# Editing a minibinder against a UTRA domain-containing protein

The starting design is a 92-residue minibinder that lays its second and third helices against a UTRA domain-containing protein from Actinomycetes. All structures and binding effects here are computed rather than measured, and they may be mistaken.

Target sequence: MIPESWREHRRDDDNELLGYIDELDGRFQARTLFGFPLGKAGDETIAEHLLDSLGLSYLAERWLLTIDGRDDPITVQIAETNPEVVTLRSVDYGYEGDYGTPFTLVVPASPSQLRPERPIA

Starting design: SAAREAIRALMERFEREGRPIVERFVESMEGSSGTGLDFVRADNELIEPTAALQKAAGRAGLPEEFRPLIEALSEEFLERMRRAWEERRRRQ

Predicted complex (target, then binder):
Amino acid sequence: MIPESWREHRRDDDNELLGYIDELDGRFQARTLFGFPLGKAGDETIAEHLLDSLGLSYLAERWLLTIDGRDDPITVQIAETNPEVVTLRSVDYGYEGDYGTPFTLVVPASPSQLRPERPIA
Amino acid sequence: SAAREAIRALMERFEREGRPIVERFVESMEGSSGTGLDFVRADNELIEPTAALQKAAGRAGLPEEFRPLIEALSEEFLERMRRAWEERRRRQ
């Protein structure tokens, strides 16, 4: 579940939800719709501009999912995200399960379990 | 050869099923209405054709050295979509 202390951040011109701003000890952390931290925590205006600049482009990236029983993570894509869960689907040709196998993580997803295949911010 | 013809048939099937998905997404990025959610939808719609391609290649008994060619087909669609998305983002 997205914490209530995290503030929604929406694009001014169309009101689209882009992610959240998480404030702790005067520092502001931009976060994706599923809670993954974007950039470093710091100035509020910088965190807001980061979300404005990225929009929802992070949803178009490939992500790496760590699952029990494997040494290497698998490549996944974001299938659906809401404040409670993020649904992923395997797009890893080397994964022993079927292409498209779904996985679900509780939001906010841990960066140790779900991370981008390449740097986003 | 028989293997080359089987690959060609699989490629044509994949193109027929996947191209409309990619073209619809690219068109939405060229218009004013496209979003990252549209990318997610298109990306998810490509899963079924991609899985079907992989299963069909397995049933045809294609040698392992053809696997990179099959994988490249699906990656070409994703690269087209990613490029269209990045191009739209730069204009905003």

On the binder's helix 2, Leu37, Phe39 and Val40 rest against a target helix bearing Leu56, Leu59 and Ala60. The binder's Asp43 and Asn44 hydrogen-bond to a target strand at Gln77 and Ala79, and Asp43 also forms a salt bridge with target Arg62. Farther along, binder Ile47, Thr50, Ala51 and Gln54 gather around Tyr99 in a target loop. Helix 3 runs past the target's Tyr93, Arg62 and Ser57.

Each variant is built on the best design so far, called the parent, and compared with it.

1. Can I order I47T without worrying about losing binding? Prediction: No, binding likely drops sharply. In the parent, Ile47 on helix 2 nestles among the target's Gln77, Arg89, Tyr99 and Gly100. With threonine there, the complex cannot be modelled reliably, so the new contacts are unknown. Threonine keeps the branched shape but is smaller and polar, which suggests that this spot needs isoleucine's nonpolar bulk.

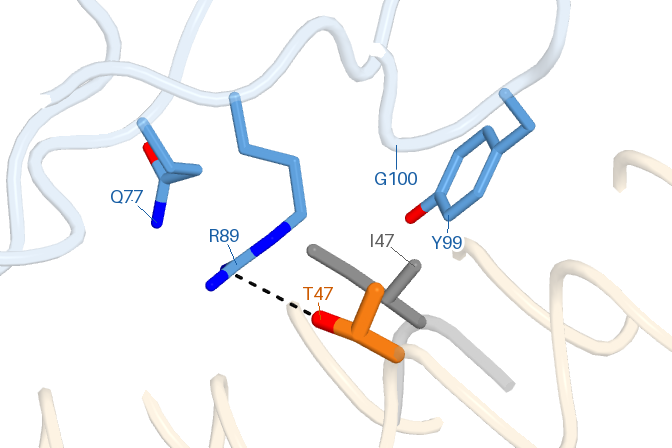
I47T beside target Gln77, Arg89, Tyr99 and Gly100, with the old side chain in gray, the new one in orange and the target's residues in blue. Dashes in these pictures mark polar contacts in a single prediction; some don't hold up in repeat predictions, and the text doesn't count them.

2. Would R82Q hurt how this binder sticks to the target? Prediction: Yes, it is expected to hurt. Arg82 on helix 3 sits near the target's Arg62, two positive charges side by side. Glutamine removes that pairing but only grazes target Ala60. Elsewhere, binder Thr50 gains target Tyr93 while Ile47 loses target Gly100. Relieving an apparent repulsion brings no benefit here, and the contacts do not clearly say why.

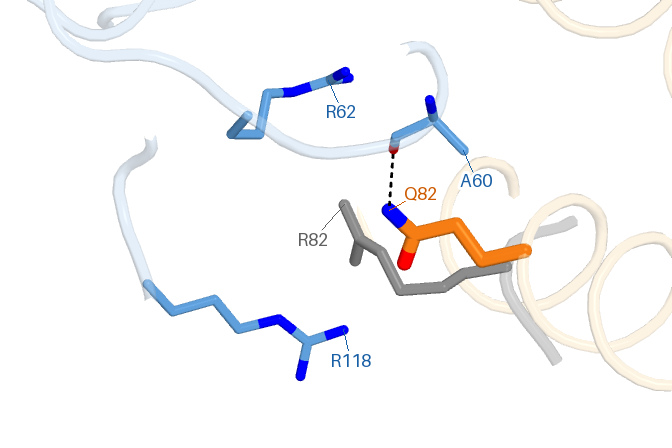
R82Q with target Ala60, Arg62 and Arg118.

3. Would R82F leave the binder holding the target any differently from the parent? Prediction: Yes, more weakly. Phenylalanine also removes the charge near target Arg62, and it settles against target Ala60. However, binder Asn44 loses its hydrogen bond to the backbone of target Ala79, and binder Gln54 and Arg89 part from target Tyr99 and Ser57, respectively. Replacing Arg82 may unsettle the wider fit.

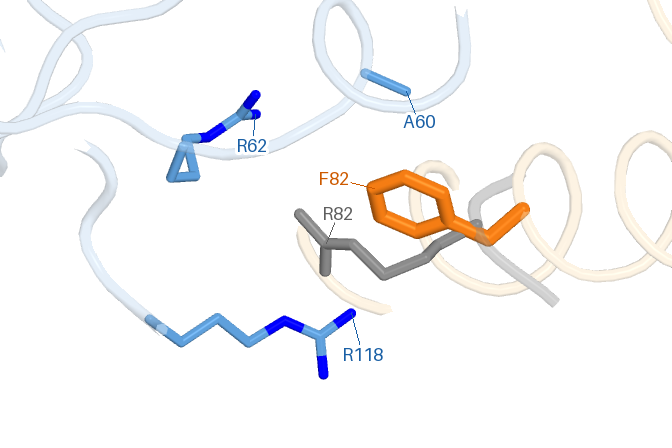
R82F with target Ala60, Arg62 and Arg118.

4. How does the R89Q variant fare against the target compared with the parent? Prediction: It fares about equally. The binder's Arg89, near the end of helix 3, leans on the target's Ser57, whereas glutamine finds no lasting partner. That peripheral contact seems to contribute little. With no gain, the parent stays.

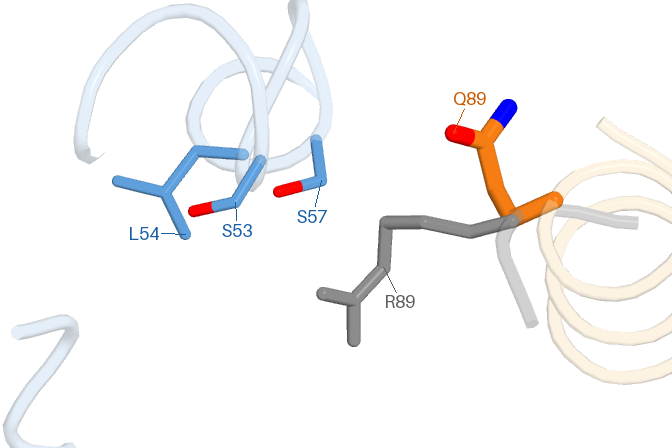
R89Q with target Ser53, Leu54 and Ser57.

5. Up, down, or flat: binding after E75V/R82E/W85Q? Prediction: Down. On helix 3, Glu75 brushes target Tyr93, Arg82 lies near target Arg62, and Trp85 covers target Ser57. None of the replacements stays in contact, not even the glutamate that might have paired with Arg62. Binder Glu48 gains a salt bridge to target Arg89, but helix 2 loses contacts with target Ala79 and Gly100. The edits come together, so the blame cannot be divided.

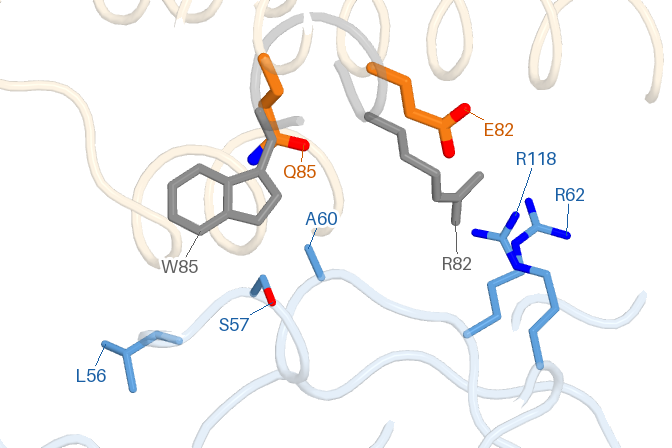
W85Q and R82E with target Leu56, Ser57, Ala60, Arg62 and Arg118.

6. Can I order S74F without risking binding? Prediction: No, binding likely falls a long way. Ser74 on helix 3 hydrogen-bonds to the target's Tyr93. Phenylalanine cannot make that bond and only skims target Arg62. The binder also loses Asp43's backbone hydrogen bond to target Gln77 and contacts with target Tyr99 and Ser57, although its Glu48 pairs with target Arg89. A small hydroxyl probably suits a space that a ring would crowd.

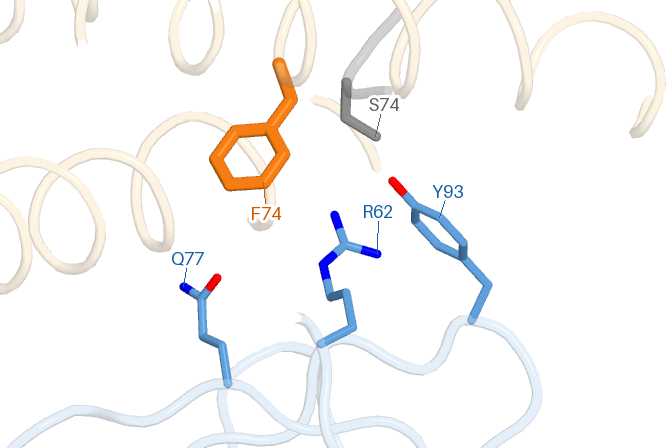
S74F with target Arg62, Gln77 and Tyr93.

7. Would F39I hurt the binder's grip? Prediction: No, likely no real effect. Isoleucine rests on target Ala60 just as Phe39 on helix 2 does, so an aromatic ring appears optional. Polar contacts reshuffle: binder Glu48, Lys55 and Glu71 form links to target Arg89, Asp98 and Tyr93, respectively, while Asp43 and Asn44 lose theirs to target Arg62 and Gln77. These changes may roughly cancel, and the edit is not kept.

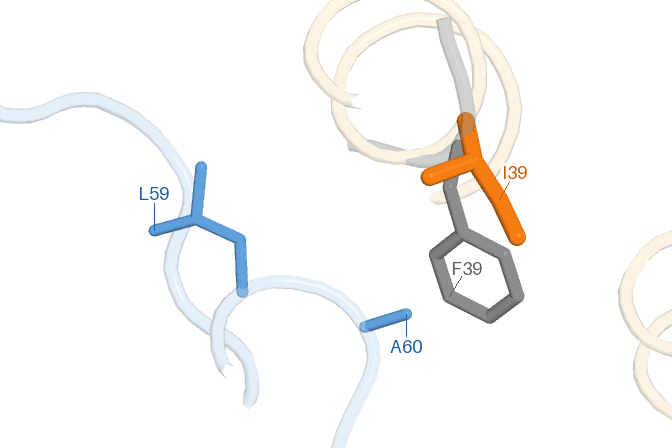
F39I with target Leu59 and Ala60.

8. Would E71P make the binder hold the target any differently? Prediction: No, essentially no differently. Glu71 on helix 3 lies against the target's Tyr93, and proline does the same. The contact seems to need only some carbon surface, with the charge mattering little. The parent is retained.

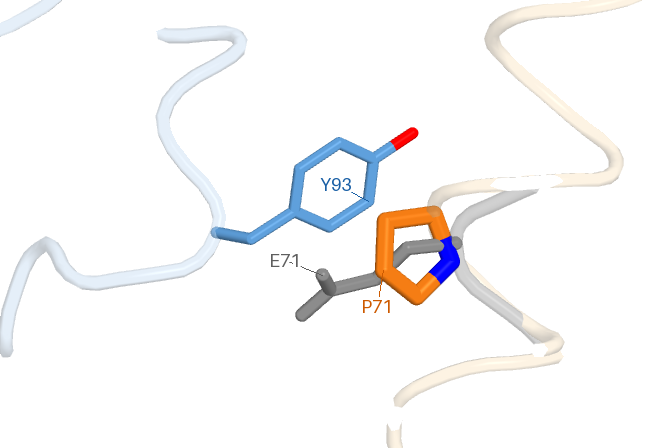
E71P with target Tyr93.

9. How does the E75F variant compare with the parent? Prediction: It fares worse. Glu75 makes only glancing contact with target Tyr93, and phenylalanine keeps no regular contact at all. A nonpolar ring left in solvent could be unfavorable, but so small a change in contacts does not really explain the loss.

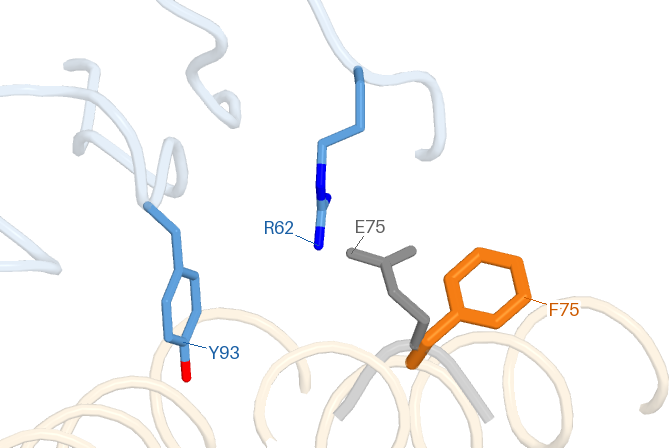
E75F with target Arg62 and Tyr93.

10. Up, down, or flat: binding after L37W? Prediction: Up. Leu37 on helix 2 reaches only the target's Leu56. Tryptophan keeps that contact and spreads across target Leu33, Leu59 and Thr81. Its broad ring probably shields more of this leucine-rich patch from water. L37W is carried forward into the new parent.

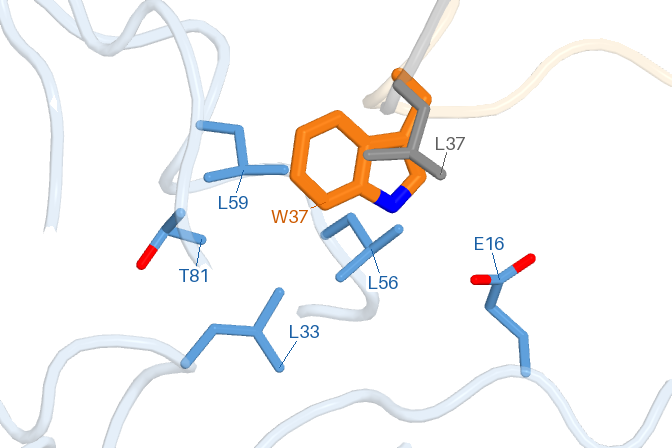
L37W with target Glu16, Leu33, Leu56, Leu59 and Thr81.

11. Can I order N44L without worrying about weaker binding? Prediction: Yes, binding should improve. Asn44 on helix 2 hydrogen-bonds to target Gln77 and the backbone of target Ala79. Leucine gives up those bonds and lies against the same residues, while binder Ile47 and Gln54 lose touch with target Gln77 and Tyr93, respectively. Burying a polar group costs it its bonds to water, so covering this strand with a larger, less polar side chain may be the better trade. N44L joins L37W in the parent.

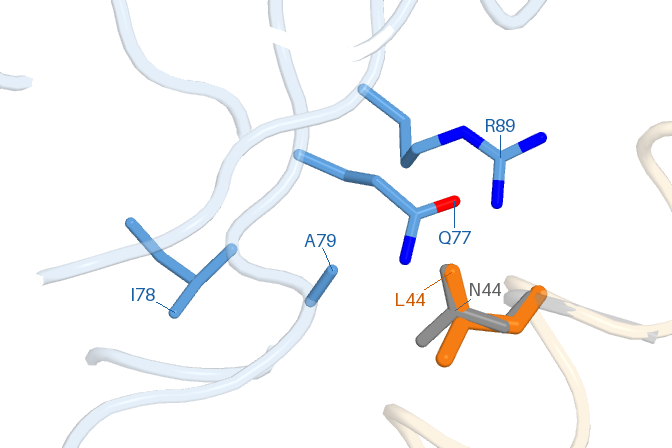
N44L with target Gln77, Ile78, Ala79 and Arg89.

12. Would L44E/A51K/E75L hurt how the binder sticks? Prediction: Yes, it is expected to hurt. Glu44 trades leucine's nonpolar contacts for a hydrogen bond to target Gln77 and a salt bridge to target Arg89. Lys51 meets target Asp98 where alanine met target Tyr99, and Leu75 loses glutamate's faint touch on target Tyr93. Binder Glu86 also pairs with target Arg118. The new salt bridges apparently fail to repay the lost packing, though no single edit can be blamed.

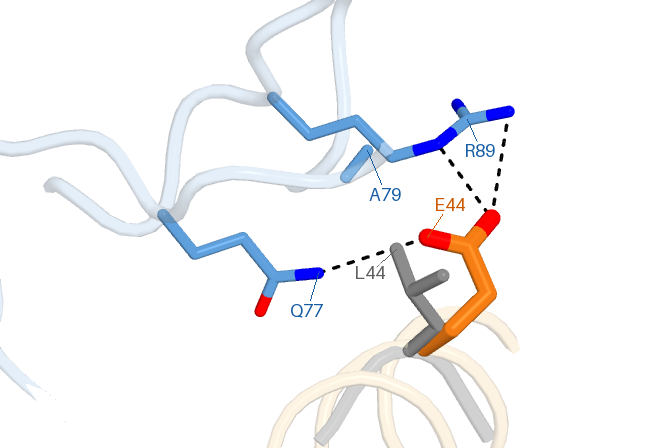
L44E with target Gln77, Ala79 and Arg89.

13. Would W37N/L44S/E71N leave binding any different from the parent's? Prediction: Yes, weaker. Asn37 abandons the target leucines that tryptophan covers, and Ser44 lets go of target Ala79 and hardly reaches target Gln77. Asn71 stays against target Tyr93 and adds a backbone hydrogen bond, with other small gains around target Gln77 and Tyr93. Lost bulk at 37 and 44 is a plausible cause, given the earlier single edits, but this variant does not isolate it.

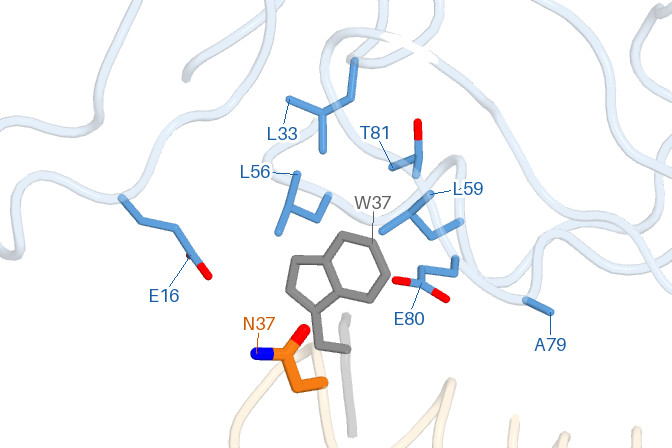
W37N with target Leu33, Leu56, Leu59 and Thr81 among the surrounding residues.

14. How does the G36A/Q54M/K55R variant fare next to the parent? Prediction: It fares better. On helix 2, Ala36 sits against target Leu56, which glycine only brushes. Met54 spans target Tyr93 and Tyr99, where the parent's glutamine reaches just Tyr99. Arg55, like the lysine before it, has no regular target partner. Binder Glu75 closes on target Tyr93, while Trp37 leaves target Thr81. Added nonpolar contact and alanine's preference for helices may both help, but the credit belongs to the set, which is carried forward whole.

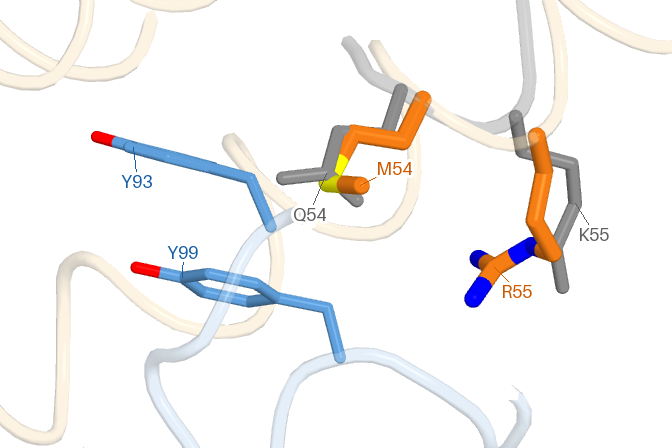
Q54M and K55R with target Tyr93 and Tyr99.

15. Up, down, or flat: binding after F39Q/A51M/E75D? Prediction: Down, by a lot. In the parent, Phe39 covers target Ala60, Ala51 sits against target Tyr99, and Glu75 now hydrogen-bonds to target Tyr93. The variant yields no trustworthy binding arrangement, so its contacts cannot be read. Added polarity at 39, crowding at 51 or a shorter reach at 75 could each contribute.

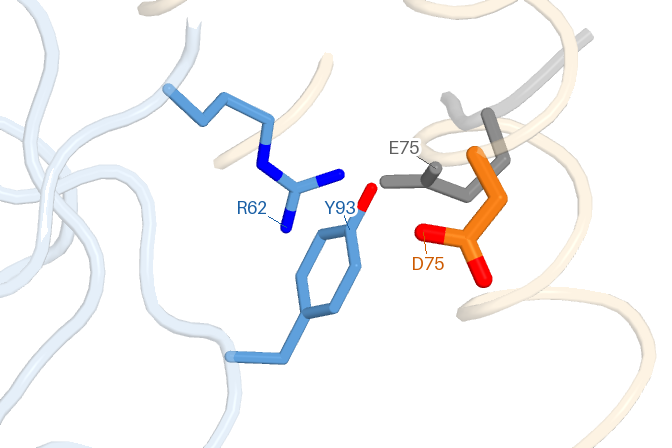
E75D with target Arg62 and Tyr93, the variant overlaid on the parent's pose.

16. Can I order L44Y without fear of losing binding? Prediction: Yes, binding should hold steady. Leu44 covers target Gln77 and Ala79, whereas tyrosine lies along target Arg89 and hydrogen-bonds to it. Binder Asp43 and Ile47 add contacts with target Gln77, and Trp37 bonds to target Glu16. Tyrosine seems to be another way of supplying a large, mostly nonpolar side chain, but it offers no predicted gain, so leucine stays.

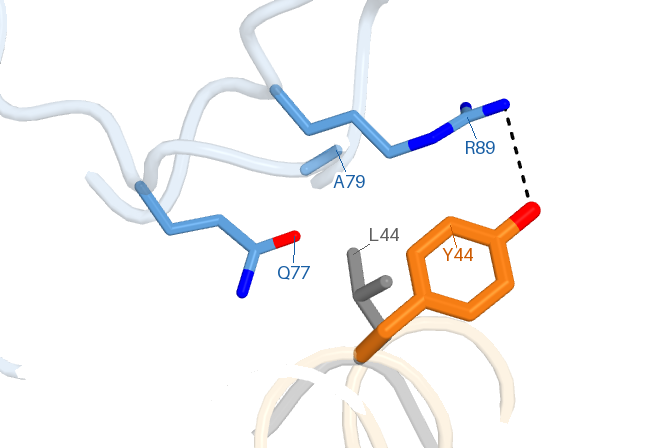
L44Y with target Gln77, Ala79 and Arg89.

The best design overall is variant 14, carrying G36A/L37W/N44L/Q54M/K55R, all on helix 2. It is predicted to bind far better than the starting design, and its interface is modelled with confidence.

Final design: SAAREAIRALMERFEREGRPIVERFVESMEGSSGTAWDFVRADLELIEPTAALMRAAGRAGLPEEFRPLIEALSEEFLERMRRAWEERRRRQ

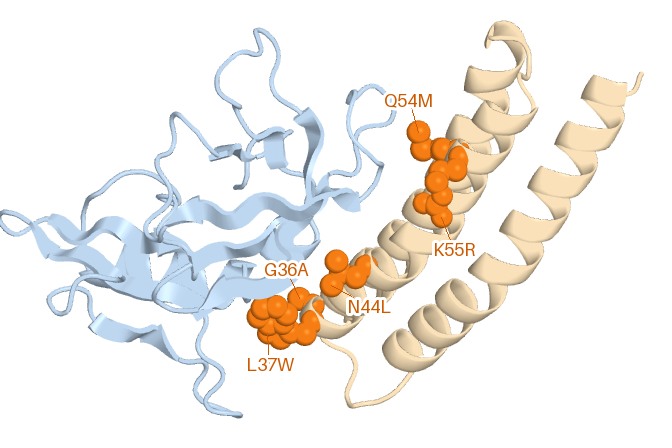
The whole final complex, with the target in pale blue, the binder in pale orange and the side chains that differ from the start as orange spheres.

So what does this target want? The predictions favor nonpolar coverage along binder helix 2. That means a broad ring at 37 over target Leu33, Leu56 and Leu59, phenylalanine or isoleucine at 39 against target Ala60, and leucine or tyrosine at 44 by the target's strands. Ile47 appears especially important beside target Arg89, Tyr99 and Gly100. Binder Ala36 and Met54 also fit, though their support comes only from a combined variant.

On helix 3, the predictions favor keeping small, polar Ser74 and the neighboring Glu75, both hydrogen-bonded to target Tyr93 in the final model. They also favor Arg82, despite the positive charge beside it. Binder positions 71 and 89 tolerate the single replacements tried.

The changes to avoid, on these predictions, are a smaller polar residue at 47, phenylalanine at 74 or 75, and the replacements tried at 82. Combinations that give up nonpolar packing also fare worse, even when they add hydrogen bonds or salt bridges.